# Minibinder against a DUF559 domain-containing protein: how side chains change the predicted fit

An arginine on a target helix, set among small, greasy residues, gives this site its character: a binder has to deal with charge and oil side by side. The target is a DUF559 domain-containing protein from Pseudonocardiaceae, and the binder is a 65-residue minibinder.

Target sequence: MSPRRRPGPGCAEIALACPERVVAVARLEALGVPRTTISYRCRPGGPWTRMGSGVVRLDNGPQTREDRCLAGLVHAGPGAIVTGADALVRQGVRAAPVPSGPVHLLVPADRRRIGAGLVVAERTHRLPPAVGRVPLAPIARAAIDLARRTRDRNLVRTVFAGVVQQRHCRADDLVHELVDGSNRGSALPREVLREILGGVRSVAEATAARLVARSGLPAPVLNVRLERVDGTFLAIPDFWFDDVGLAWQIDSVEFHLAPADYERTVRRRSALVAAGAVVVQTLPSDLRRRPAAVLDELSRAHEQAALLPRPPIVVAP

Starting binder sequence: MTAKNYQILLAILLKQYSKATQKAAKGDSVGKAQAKKLLRKIDEVYEELVEAEEREEEEDDDDDD

Here is the predicted structure of the unmutated complex.
């Protein structure tokens, strides 16, 4: 070793080399900054700030929430993604709570355990794609991740309703994340999502009922259990025109929490058709977008059903 | 009352309406009368929901400006 110690790269030189501003200690060492110099520069009143074990911020100004996100990402290592409240706020979700405490991160499933304090790291086999200086989970994922880590039902309601009402995502995006994600902490988000989906279904059913009431068609029976003449179960259609044996179904993927729900819908339609019912399916959006066309289709189907022998289908006792 | 609260009320009314239509289909005159009353109430609450959604959407758009 030279008897004369080199002073190492200065703060200005390091700032040019590290435009990201929040760096690992190991990176500073690789750039030639001695450990004693790092400690000196991070002292009270020094130009740098220690952000936790092994992480340095290359300035001494007031700490921002972004600085904490960056420090968390450096701490967690490559592939980490910000989720939860930080991800929602940074993507403009006004319904999101003000982020506080540790930054919530998603990390690859094979990542070794990461120490608590600076971050809450969640290992996952379903790491979403994310890019940029502060990689962010998609809004639906971030909303579900936030909801799984709280017991505050009103917070979950506000966030889920807010992201759907403000068109940040669709209700079925939340369904997909809930179904495909971790079961840990999922009871509360599932309950709240059922409320929201029940509301969407109820609005669609109300729209349909109001439309039929003004149509001149006979009054339908709603959600009635149908049987074959031998007494075996057949189906429960949304609307049933008992006079002619016509089932009217208001169908959308939004009403289905799982792939099994879709399969049941397909089987229900097939069973009704095989039993001789006329079946009309209508998208909830078409009830609002083109109500006259929906009524015309339903009325024509009712007329056609009236020309056929009524199917051997009965309303259950 | 918020749009969310009107949606919950609609869900309750629709459950009651479904039951009334099922009674009416079995020839129950009380069920038929109940279905008519409930459909009128559903119509009223639906109109309030639409108005609430429009108010809440306008407030959110104004906040973005």
């Amino acid at each position: 070793m030279s008897p004369r110690r080199r002073p190492g790269p200065g703060c200005a030189e390091i700032a040019l080399a590290c435009p990201e501003r929040v760096v690992a200690v190991a990176r500073l060492e690789a750039l030639g900054v001695p450990r004693t110099t790092i400690s000196y520069r991070c002292r009270p009143g020094g130009p740098w700030t220690r952000m936790g074990s092994g992480v340095v911020r290359l300035d001494n100004g007031p700490q921002t929430r972004e600085d904490r996100c960056l420090a968390g990402l450096v701490h967690a290592g490559p592939g980490a993604i910000v989720t939860g409240a930080d991800a929602l706020v940074r993507q403009g979700v006004r319904a999101a709570p003000v982020p506080s405490g540790p930054v919530h991160l998603l990390v690859p499933a094979d990542r070794r355990r990461i120490g608590a304090g600076l971050v809450v790291a969640e290992r996952t086999h379903r790491l979403p794609p994310a890019v940029g200086r502060v990689p962010l989970a998609p809004i639906a994922r971030a909303a579900i991740d936030l909801a799984r880590r709280t017991r505050d039902r009103n917070l979950v309601r506000t966030v889920f309703a807010g992201v759907v009402q403000q068109r940040h995502c669709r209700a079925d995006d939340l369904v997909h994340e809930l179904v495909d994600g971790s079961n840990r902490g999922s009871a509360l988000p599932r309950e709240v999502l059922r409320e929201i989906l029940g509301g969407v279904r109820s609005v669609a059913e109300a729209t349909a009922a109001r439309l039929v009431a003004r149509s001149g068609l006979p009054a339908p029976v709603l959600n009635v259990r149908l049987e074959r003449v031998d007494g075996t179960f057949l189906a429960i259609p949304d609307f049933w025109f008992d006079d002619v044996g016509l089932a009217w179904q208001i169908d959308s993927v939004e009403f289905h929490l799982a792939p099994a729900d879709y399969e049941r819908t397909v089987r229900r339609r097939s069973a009704l058709v095989a039993a001789g019912a006329v079946v009309v399916q209508t998208l909830p959006s078409d009830l609002r977008r083109r109500p006259a066309a929906v009524l015309d289709e339903l009325s024509r189907a009712h007329e056609q059903a009236a020309l056929l022998p009524r199917p051997p289908i009965v309303v259950a006792p | 009352m918020t749009a969310k609260n009107y949606q919950i009320l609609l869900a309750i009314l629709l459950k009651q309406y479904s039951k009334a239509t099922q009674k009416a289909a079995k020839g129950d005159s009380v069920g038929k009368a109940q279905a008519k009353k409930l459909l009128r109430k559903i119509d009223e609450v639906y109109e309030e929901l639409v108005e609430a959604e429009e108010r809440e959407e306008e407030e959110d758009d104004d906040d973005d400006d």

The arginine is target Arg210. Its helix also presents Val203, Ala206, Thr207 and Ala209, and a nearby loop runs from Pro220 to Val224. In the starting model, helix 1 of the binder covers the greasy helix face and the loop, while helix 2 brings acidic residues and Tyr46 to Arg210.

Every structure here, and every rise, fall or tie in binding, is a computed estimate, not a measurement. Each mutant is compared with the reference, the best design so far, which at first is the starting binder.

## 1. Gln7Glu/Leu14Met

Computed binding goes up with these two helix 1 replacements, and the mutant becomes the reference. Binder Gln7 only grazes target Gly199, Ser202 and Val203; Glu7 rests on Val203 alone. Leu14 touches target Ser202, Glu205 and Ala206, and Met14 keeps the last two. At the far end of helix 2, Asp60 loses a backbone hydrogen bond to target Arg94. The contacts do not explain the gain, and the two replacements cannot be separated.

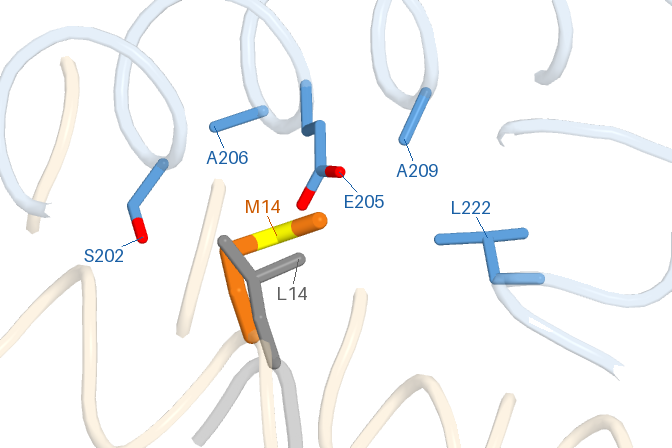
Close-up of Leu14Met, with the old side chain gray, the new one orange, and target residues Ser202, Glu205, Ala206, Ala209 and Leu222 blue. Throughout, dashed lines are the polar contacts of just the one model drawn; the description keeps to bonds found in a majority of the models.

## 2. Ser18Gly/Tyr46Lys

This mutant scores far below the reference in the model, so the reference stays. In the reference, binder Ser18 on helix 1 touches target Leu222 and hydrogen-bonds to Asn223. Tyr46 on helix 2 lies against target Thr207 and Arg210 and hydrogen-bonds to Thr207. The mutant's predicted placement is too uncertain to read new contacts from. Lysine's positive charge near Arg210 may be part of the problem, but the loss of the serine side chain comes with it.

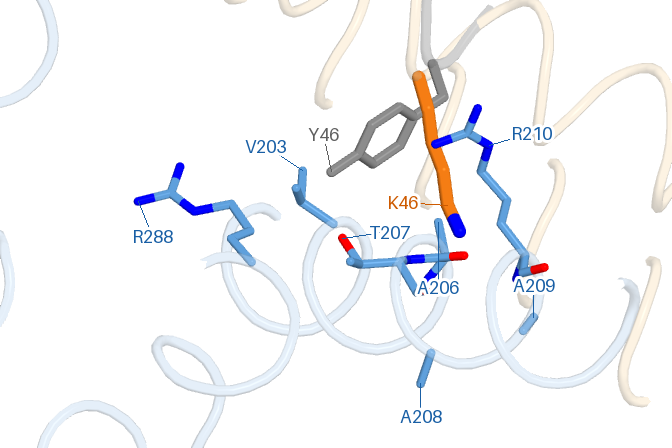
Close-up of Tyr46Lys, the mutant laid onto the earlier design's pose, with target residues Val203, Ala206, Thr207, Ala208, Ala209, Arg210 and Arg288.

## 3. Tyr46Gln/Asp63Pro

The pair is computed to be unfavorable and is not kept. Binder Gln46 still hydrogen-bonds to target Thr207, but it now lies against Ala206 instead of Thr207 and Arg210. Near the end of helix 2, Asp63 gives up its salt bridge and packing with target Arg94, since Pro63 makes no lasting contact. Binder Asp43 gains packing on Arg210, while Lys26 leaves target Pro317. A likely reason is that glutamine has no aromatic ring to cover what tyrosine covers, though the lost charge at position 63 may also count.

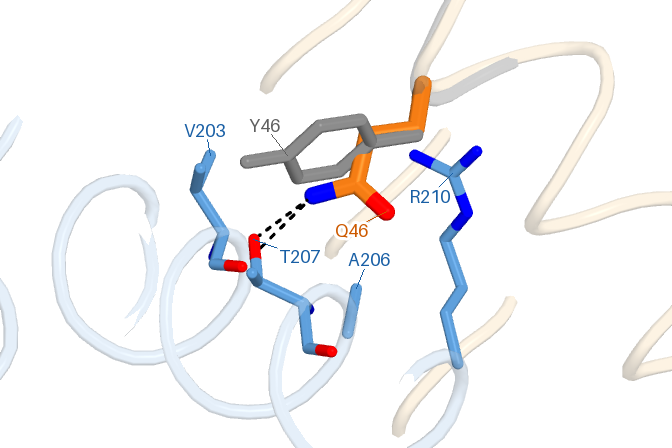
Close-up of Tyr46Gln, the old binder laid onto the new pose, with target residues Val203, Ala206, Thr207 and Arg210.

## 4. Ser18Arg/Lys26Glu/Glu47Gly

By the model, this triple mutant is less likely to bind, and the reference is unchanged. Binder Arg18 gains a salt bridge with target Glu205, keeps the hydrogen bond to Asn223, and packs on both Leu222 and Asn223. Elsewhere contacts disappear: Glu26 no longer meets target Pro317, and Gly47 cannot replace the salt bridge that Glu47 makes with Arg210. Binder Thr21 also loses its packing on Val221, and Gln22 its packing on Val224. Glycine has no side chain to reach Arg210, which may outweigh the new salt bridge, but three changes are mixed here.

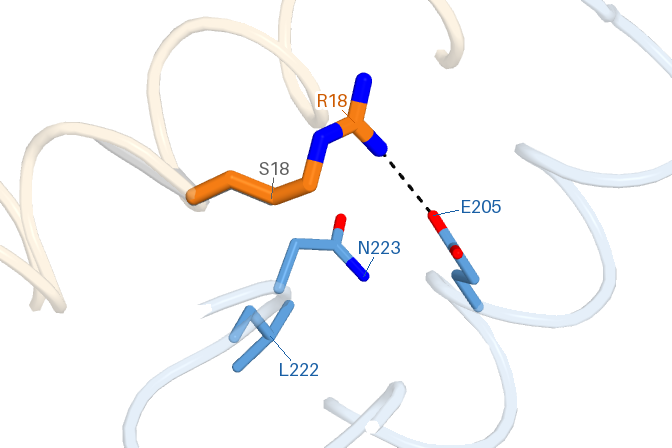
Close-up of Ser18Arg, the old binder laid onto the new pose, with target residues Glu205, Leu222 and Asn223.

## 5. Glu7Trp/Leu39Ile

Computed binding goes down, and the mutant is set aside. Trp7 on helix 1 covers more of the target than Glu7 does, touching Gly199, Val200 and Val203. On helix 2, Ile39 keeps Leu39's packing on target Ala209 and Ala213. The only listed loss is packing between binder Glu57 and target Arg167. These contacts do not account for the drop; a larger touching surface is not enough by itself.

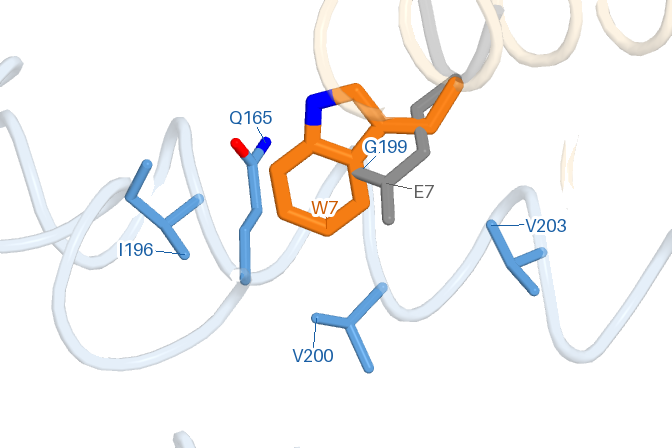
Close-up of Glu7Trp, with target residues Gln165, Ile196, Gly199, Val200 and Val203.

## 6. Ala25Tyr/Leu39Ile/Glu57Gln

The predicted effect is neutral, and the reference remains. Ala25, near the end of helix 1, touches target Val221. Tyr25 keeps that contact, adds packing on Asp242 and Val315, and hydrogen-bonds to Asp242. Ile39 again matches Leu39, while Gln57 exchanges a salt bridge with target Arg167 for a hydrogen bond. Thr21 loses its packing on Val221 and Lys26 its packing on Pro317, so gains and losses may simply cancel.

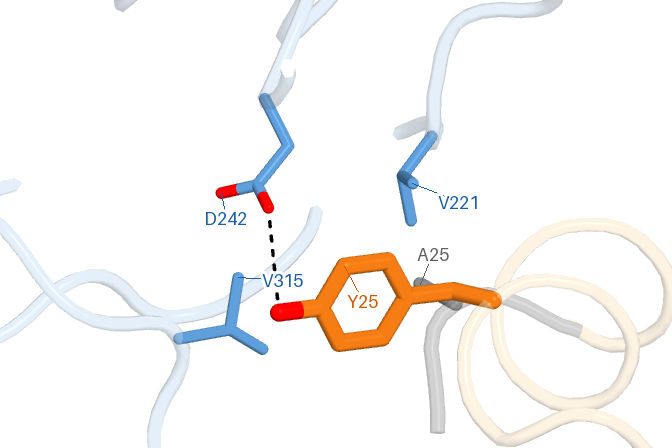
Close-up of Ala25Tyr, with target residues Val221, Asp242 and Val315.

## 7. Ser18Val/Glu47Leu

The mutant scores below the reference in the model and is not carried forward. Val18 packs on target Leu222 and Asn223 but drops the hydrogen bond to Asn223. Leu47 only brushes Arg210, where Glu47 forms a salt bridge. The whole binder shifts: Glu7 picks up a salt bridge with target Arg194, while Thr21 loses Val221, Lys26 loses Pro317, and Tyr46 loses its hydrogen bond to Thr207. Both new side chains are purely greasy, so neither can make the polar contact it replaces, a plausible reason for the fall.

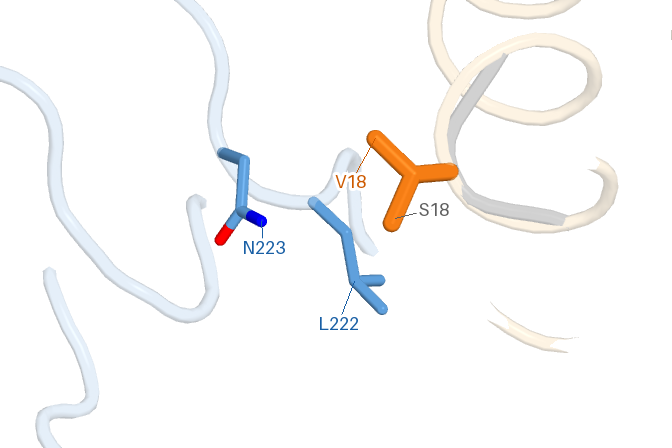
Close-up of Ser18Val, the old binder laid onto the new pose, with target residues Leu222 and Asn223.

## 8. Leu10Phe/Glu47Trp

Computed binding goes down sharply, leaving the reference in place. Leu10 sits on helix 1 against target Val203 and Ala206, and Glu47 on helix 2 pairs with Arg210. No trustworthy placement is predicted for the mutant, so its contacts are unknown. Both replacements are bulkier and aromatic, and crowding is one possible cause, though neither can be blamed alone.

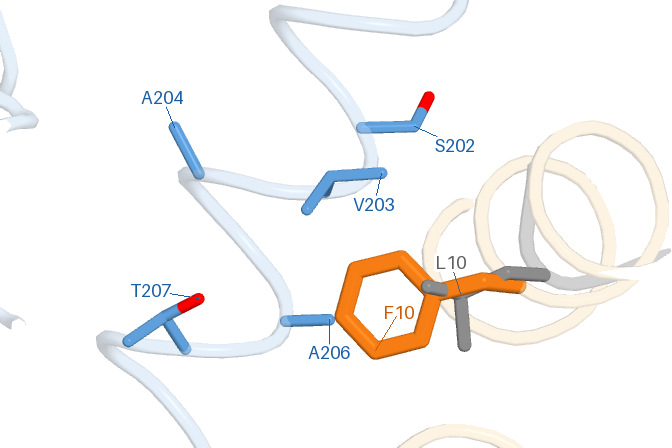
Close-up of Leu10Phe, the mutant laid onto the earlier design's pose, with target residues Ser202, Val203, Ala204, Ala206 and Thr207.

## 9. Lys26Val/Glu47Gln

The model sees no real difference, and the reference stays. Val26 at the end of helix 1 loses Lys26's contact with target Pro317. Gln47 barely reaches Arg210, so the salt bridge made by Glu47 is gone. Gln47 does stay polar and close to glutamate in size, which may be why the change is tolerated.

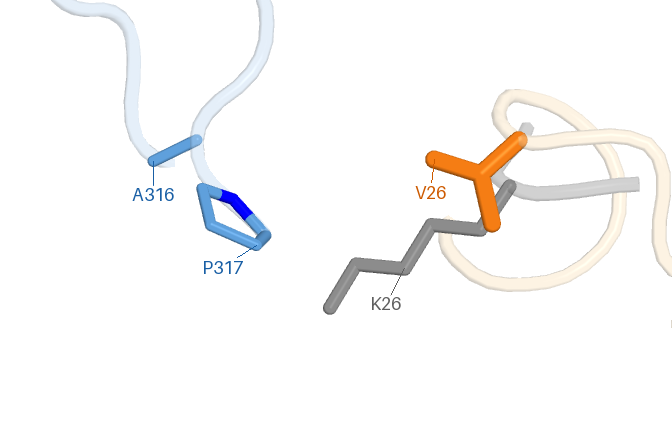
Close-up of Lys26Val, with target residues Ala316 and Pro317.

## 10. Lys15Arg/Lys26Arg/Glu59Asn

This triple mutant is computed to be favorable and becomes the new reference. Arg26 packs on target Pro317 just as Lys26 does, and keeps the positive charge. Positions 15 on helix 1 and 59 on helix 2 have no lasting target contact before or after. The interface therefore offers no explanation for the improvement, and credit cannot be assigned to any one replacement.

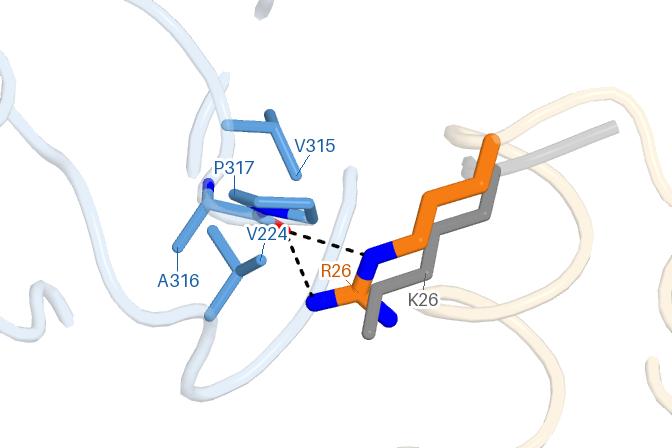
Close-up of Lys26Arg, with target residues Val224, Val315, Ala316 and Pro317.

## 11. Tyr17Phe/Leu49Phe

Predicted binding is level with the reference, which is retained. Phe17 on helix 1 packs on target Leu222 as Tyr17 does, and Phe49 on helix 2 stays on Val203 like Leu49. Around them, binder Lys4 gains a salt bridge with target Glu191, Ile8 reaches Leu193, and Ile12 reaches His176. In exchange, Leu10 loses Val203 and Ala206, and Tyr46 loses a hydrogen bond to Arg288. Phenylalanine keeps the aromatic ring at position 17, which probably suffices for packing on Leu222.

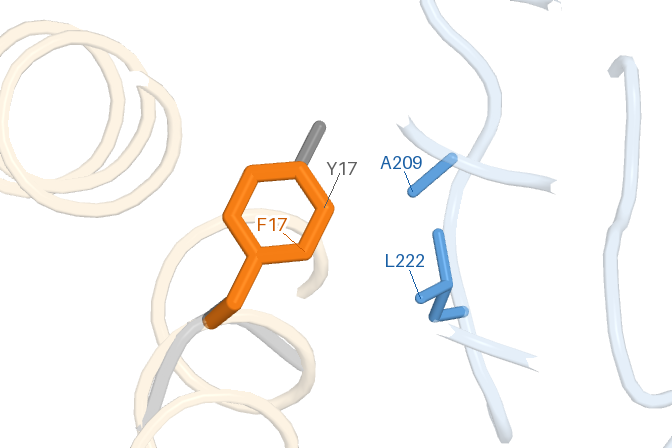
Close-up of Tyr17Phe, the old binder laid onto the new pose, with target residues Ala209 and Leu222.

## 12. Leu10Tyr/Glu47Tyr/Glu53His

By the model, this mutant is far less likely to bind, and it is dropped. The binder is placed differently on the target. Tyr10 leaves Val203 and Ala206, packing instead on target Tyr40 and hydrogen-bonding to its backbone. Tyr47 gives up Arg210 for target Arg6, and His53, replacing a glutamate that only skims Arg288, now skims Tyr40. Tyrosine is bulkier and more polar than leucine, so it may suit the greasy spot under position 10 poorly, but the three effects are tangled.

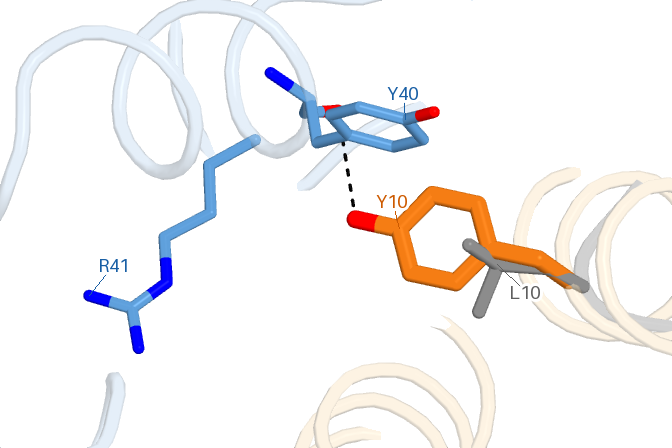
Close-up of Leu10Tyr, the old binder laid onto the new pose, with target residues Tyr40 and Arg41.

## 13. Glu7Lys/Asp63Ser

These replacements are computed to be unfavorable, so the reference holds. Lys7 scarcely meets target Val203, on which Glu7 packs. Ser63 just grazes Arg94, where Asp63 has no lasting contact in this reference. Binder Leu39 gains Ala213, but Tyr46 loses its hydrogen bond to Arg288 and Leu49 its packing on Val203. Reversing the charge at position 7 may be harmful beside a target surface that carries several arginines.

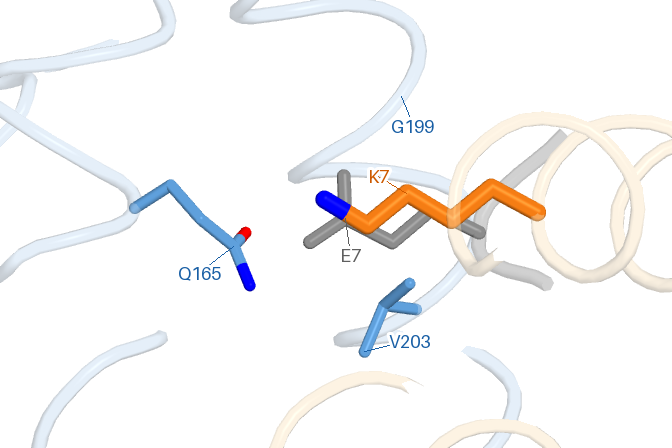
Close-up of Glu7Lys, with target residues Gln165, Gly199 and Val203.

## 14. Ala25Ser/Tyr46Lys

The mutant scores far below the reference in the model and goes no further. The reference has Ala25 on target Val221, and Tyr46 packed on Thr207 and Arg210 with hydrogen bonds to Thr207 and Arg288. The mutant has no reliable predicted placement. Lysine would put a positive charge near two arginines, a likely source of trouble, although serine at position 25 is not tested apart from it.

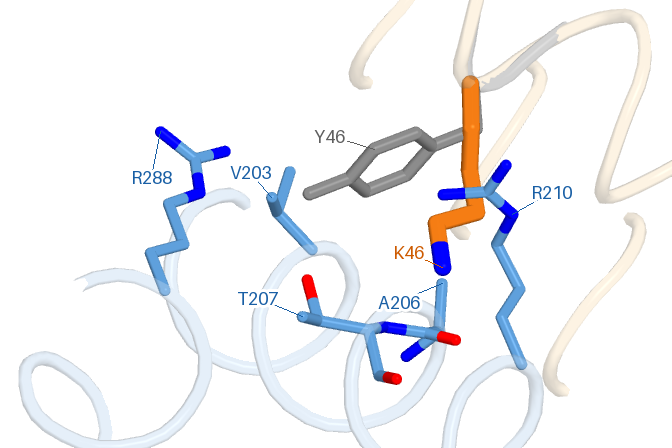
Close-up of Tyr46Lys, the mutant laid onto the earlier design's pose, with target residues Val203, Ala206, Thr207, Arg210 and Arg288.

## 15. Thr21Val/Glu53Asp

Computed binding falls steeply, and the reference is kept. On helix 1, Thr21 packs on target Val221 and its side chain hydrogen-bonds to the backbone of Leu222. Val21 packs on both residues but loses that bond. Neighboring Ser18 switches its hydrogen bond from Asn223 to the backbone of Leu222, and Gln22 loses its bonds to the backbones of Leu222 and Asn223. Asp53 loses only a faint touch on Arg288. Valine's side chain cannot hydrogen-bond, which probably contributes to the disturbed loop contacts.

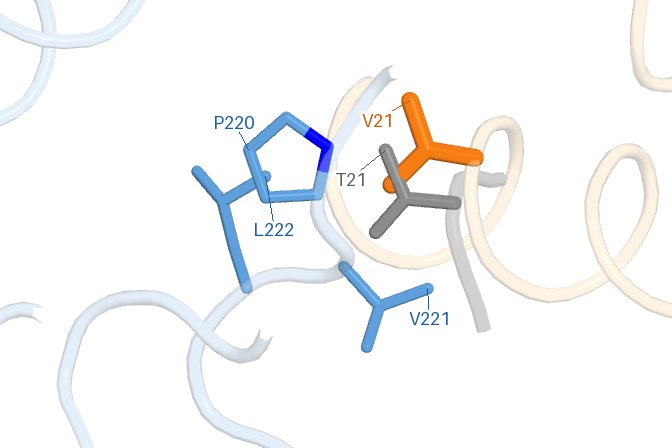
Close-up of Thr21Val, with target residues Pro220, Val221 and Leu222.

## 16. Met14Val/Thr21Val/Tyr46Thr

The predicted loss is large, and the reference does not change. Val14 keeps Met14's contacts with target Glu205 and Ala206. Val21 stays on Val221 but again lacks the hydrogen bond to the backbone of Leu222. Thr46 touches only Arg210, losing Thr207 and both of tyrosine's hydrogen bonds. Ser18 again trades Asn223 for the backbone of Leu222, Gln22 loses Val221 and its bond to the Leu222 backbone, and Ile42 gains Ala206. Threonine is much smaller than tyrosine and has no ring, a reasonable partial explanation.

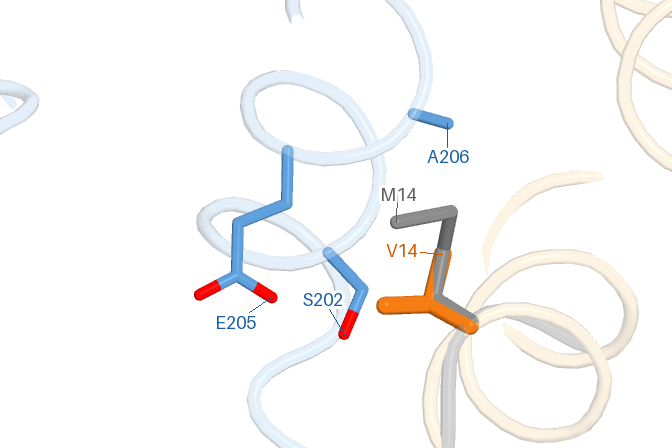
Close-up of Met14Val, the old binder laid onto the new pose, with target residues Ser202, Glu205 and Ala206.

## 17. Leu10Phe/Tyr46Met/Glu57Gln

This mutant is computed to be strongly unfavorable, and the reference stands. Phe10 keeps target Val203 and Ala206 and adds Ser202. Met46 packs on Ala206, Thr207 and Arg210 but makes neither of Tyr46's hydrogen bonds, to Thr207 and Arg288. Position 57 has no lasting contact either way. Leu39 gains Ala213, Ile42 gains Ala206, and Asp43 gains a salt bridge with Arg214. Packing is thus kept or increased, so methionine's inability to replace tyrosine's hydrogen bonds is a plausible weakness.

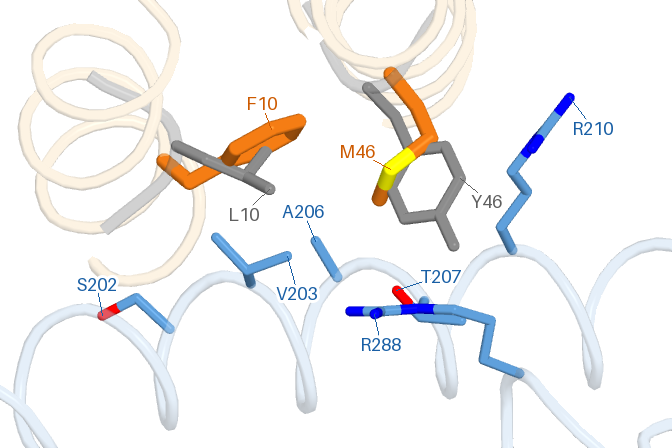
Close-up of Tyr46Met and Leu10Phe, with target residues Ser202, Val203, Ala206, Thr207, Arg210 and Arg288.

## The best design

The best design overall is the mutant from trial 10. It combines Gln7Glu/Leu14Met with Lys15Arg/Lys26Arg/Glu59Asn, and its computed binding is far above that of the starting binder.

Final binder sequence: MTAKNYEILLAILMRQYSKATQKAARGDSVGKAQAKKLLRKIDEVYEELVEAEEREEENDDDDDD

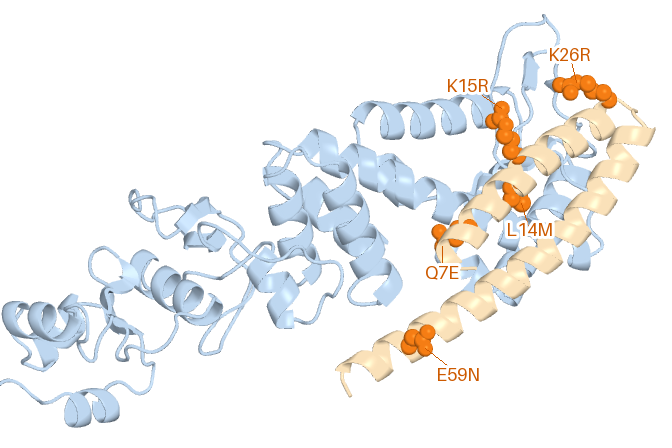
The whole final complex, with the target pale blue, the binder pale orange, and the side chains that differ from the start shown as orange spheres.

## What this target wants from a binder

The predictions favor a two-part interface. Helix 1 places Leu10 and Met14 on the greasy target helix, then Tyr17, Ser18, Thr21, Gln22 and Ala25 along the loop from Val221 to Val224. Helix 2 brings Tyr46, Asp43 and Glu47 to Arg210.

Position 46 favors tyrosine, which combines an aromatic ring with hydrogen bonding. Lysine, glutamine, threonine and methionine all come with losses, always alongside other changes. Positions 18 and 21 favor small side chains that can hydrogen-bond: glycine, arginine and valine at 18, and valine at 21, appear only in weaker mutants.

Position 10 favors leucine; phenylalanine and tyrosine appear only in large losses. Position 7 favors glutamate over tryptophan or lysine. At 47, glutamate pairs with Arg210 and glutamine seems tolerable, while glycine, leucine and large aromatics are best avoided. Position 17 accepts tyrosine or phenylalanine.

Position 26 suits arginine or lysine, though its contact with Pro317 looks dispensable, since valine there comes with no net change. Asp43 and Gln22 make sensible polar contacts but are never varied, so their importance remains an inference. Because every mutant combines changes, these are preferences to test one at a time.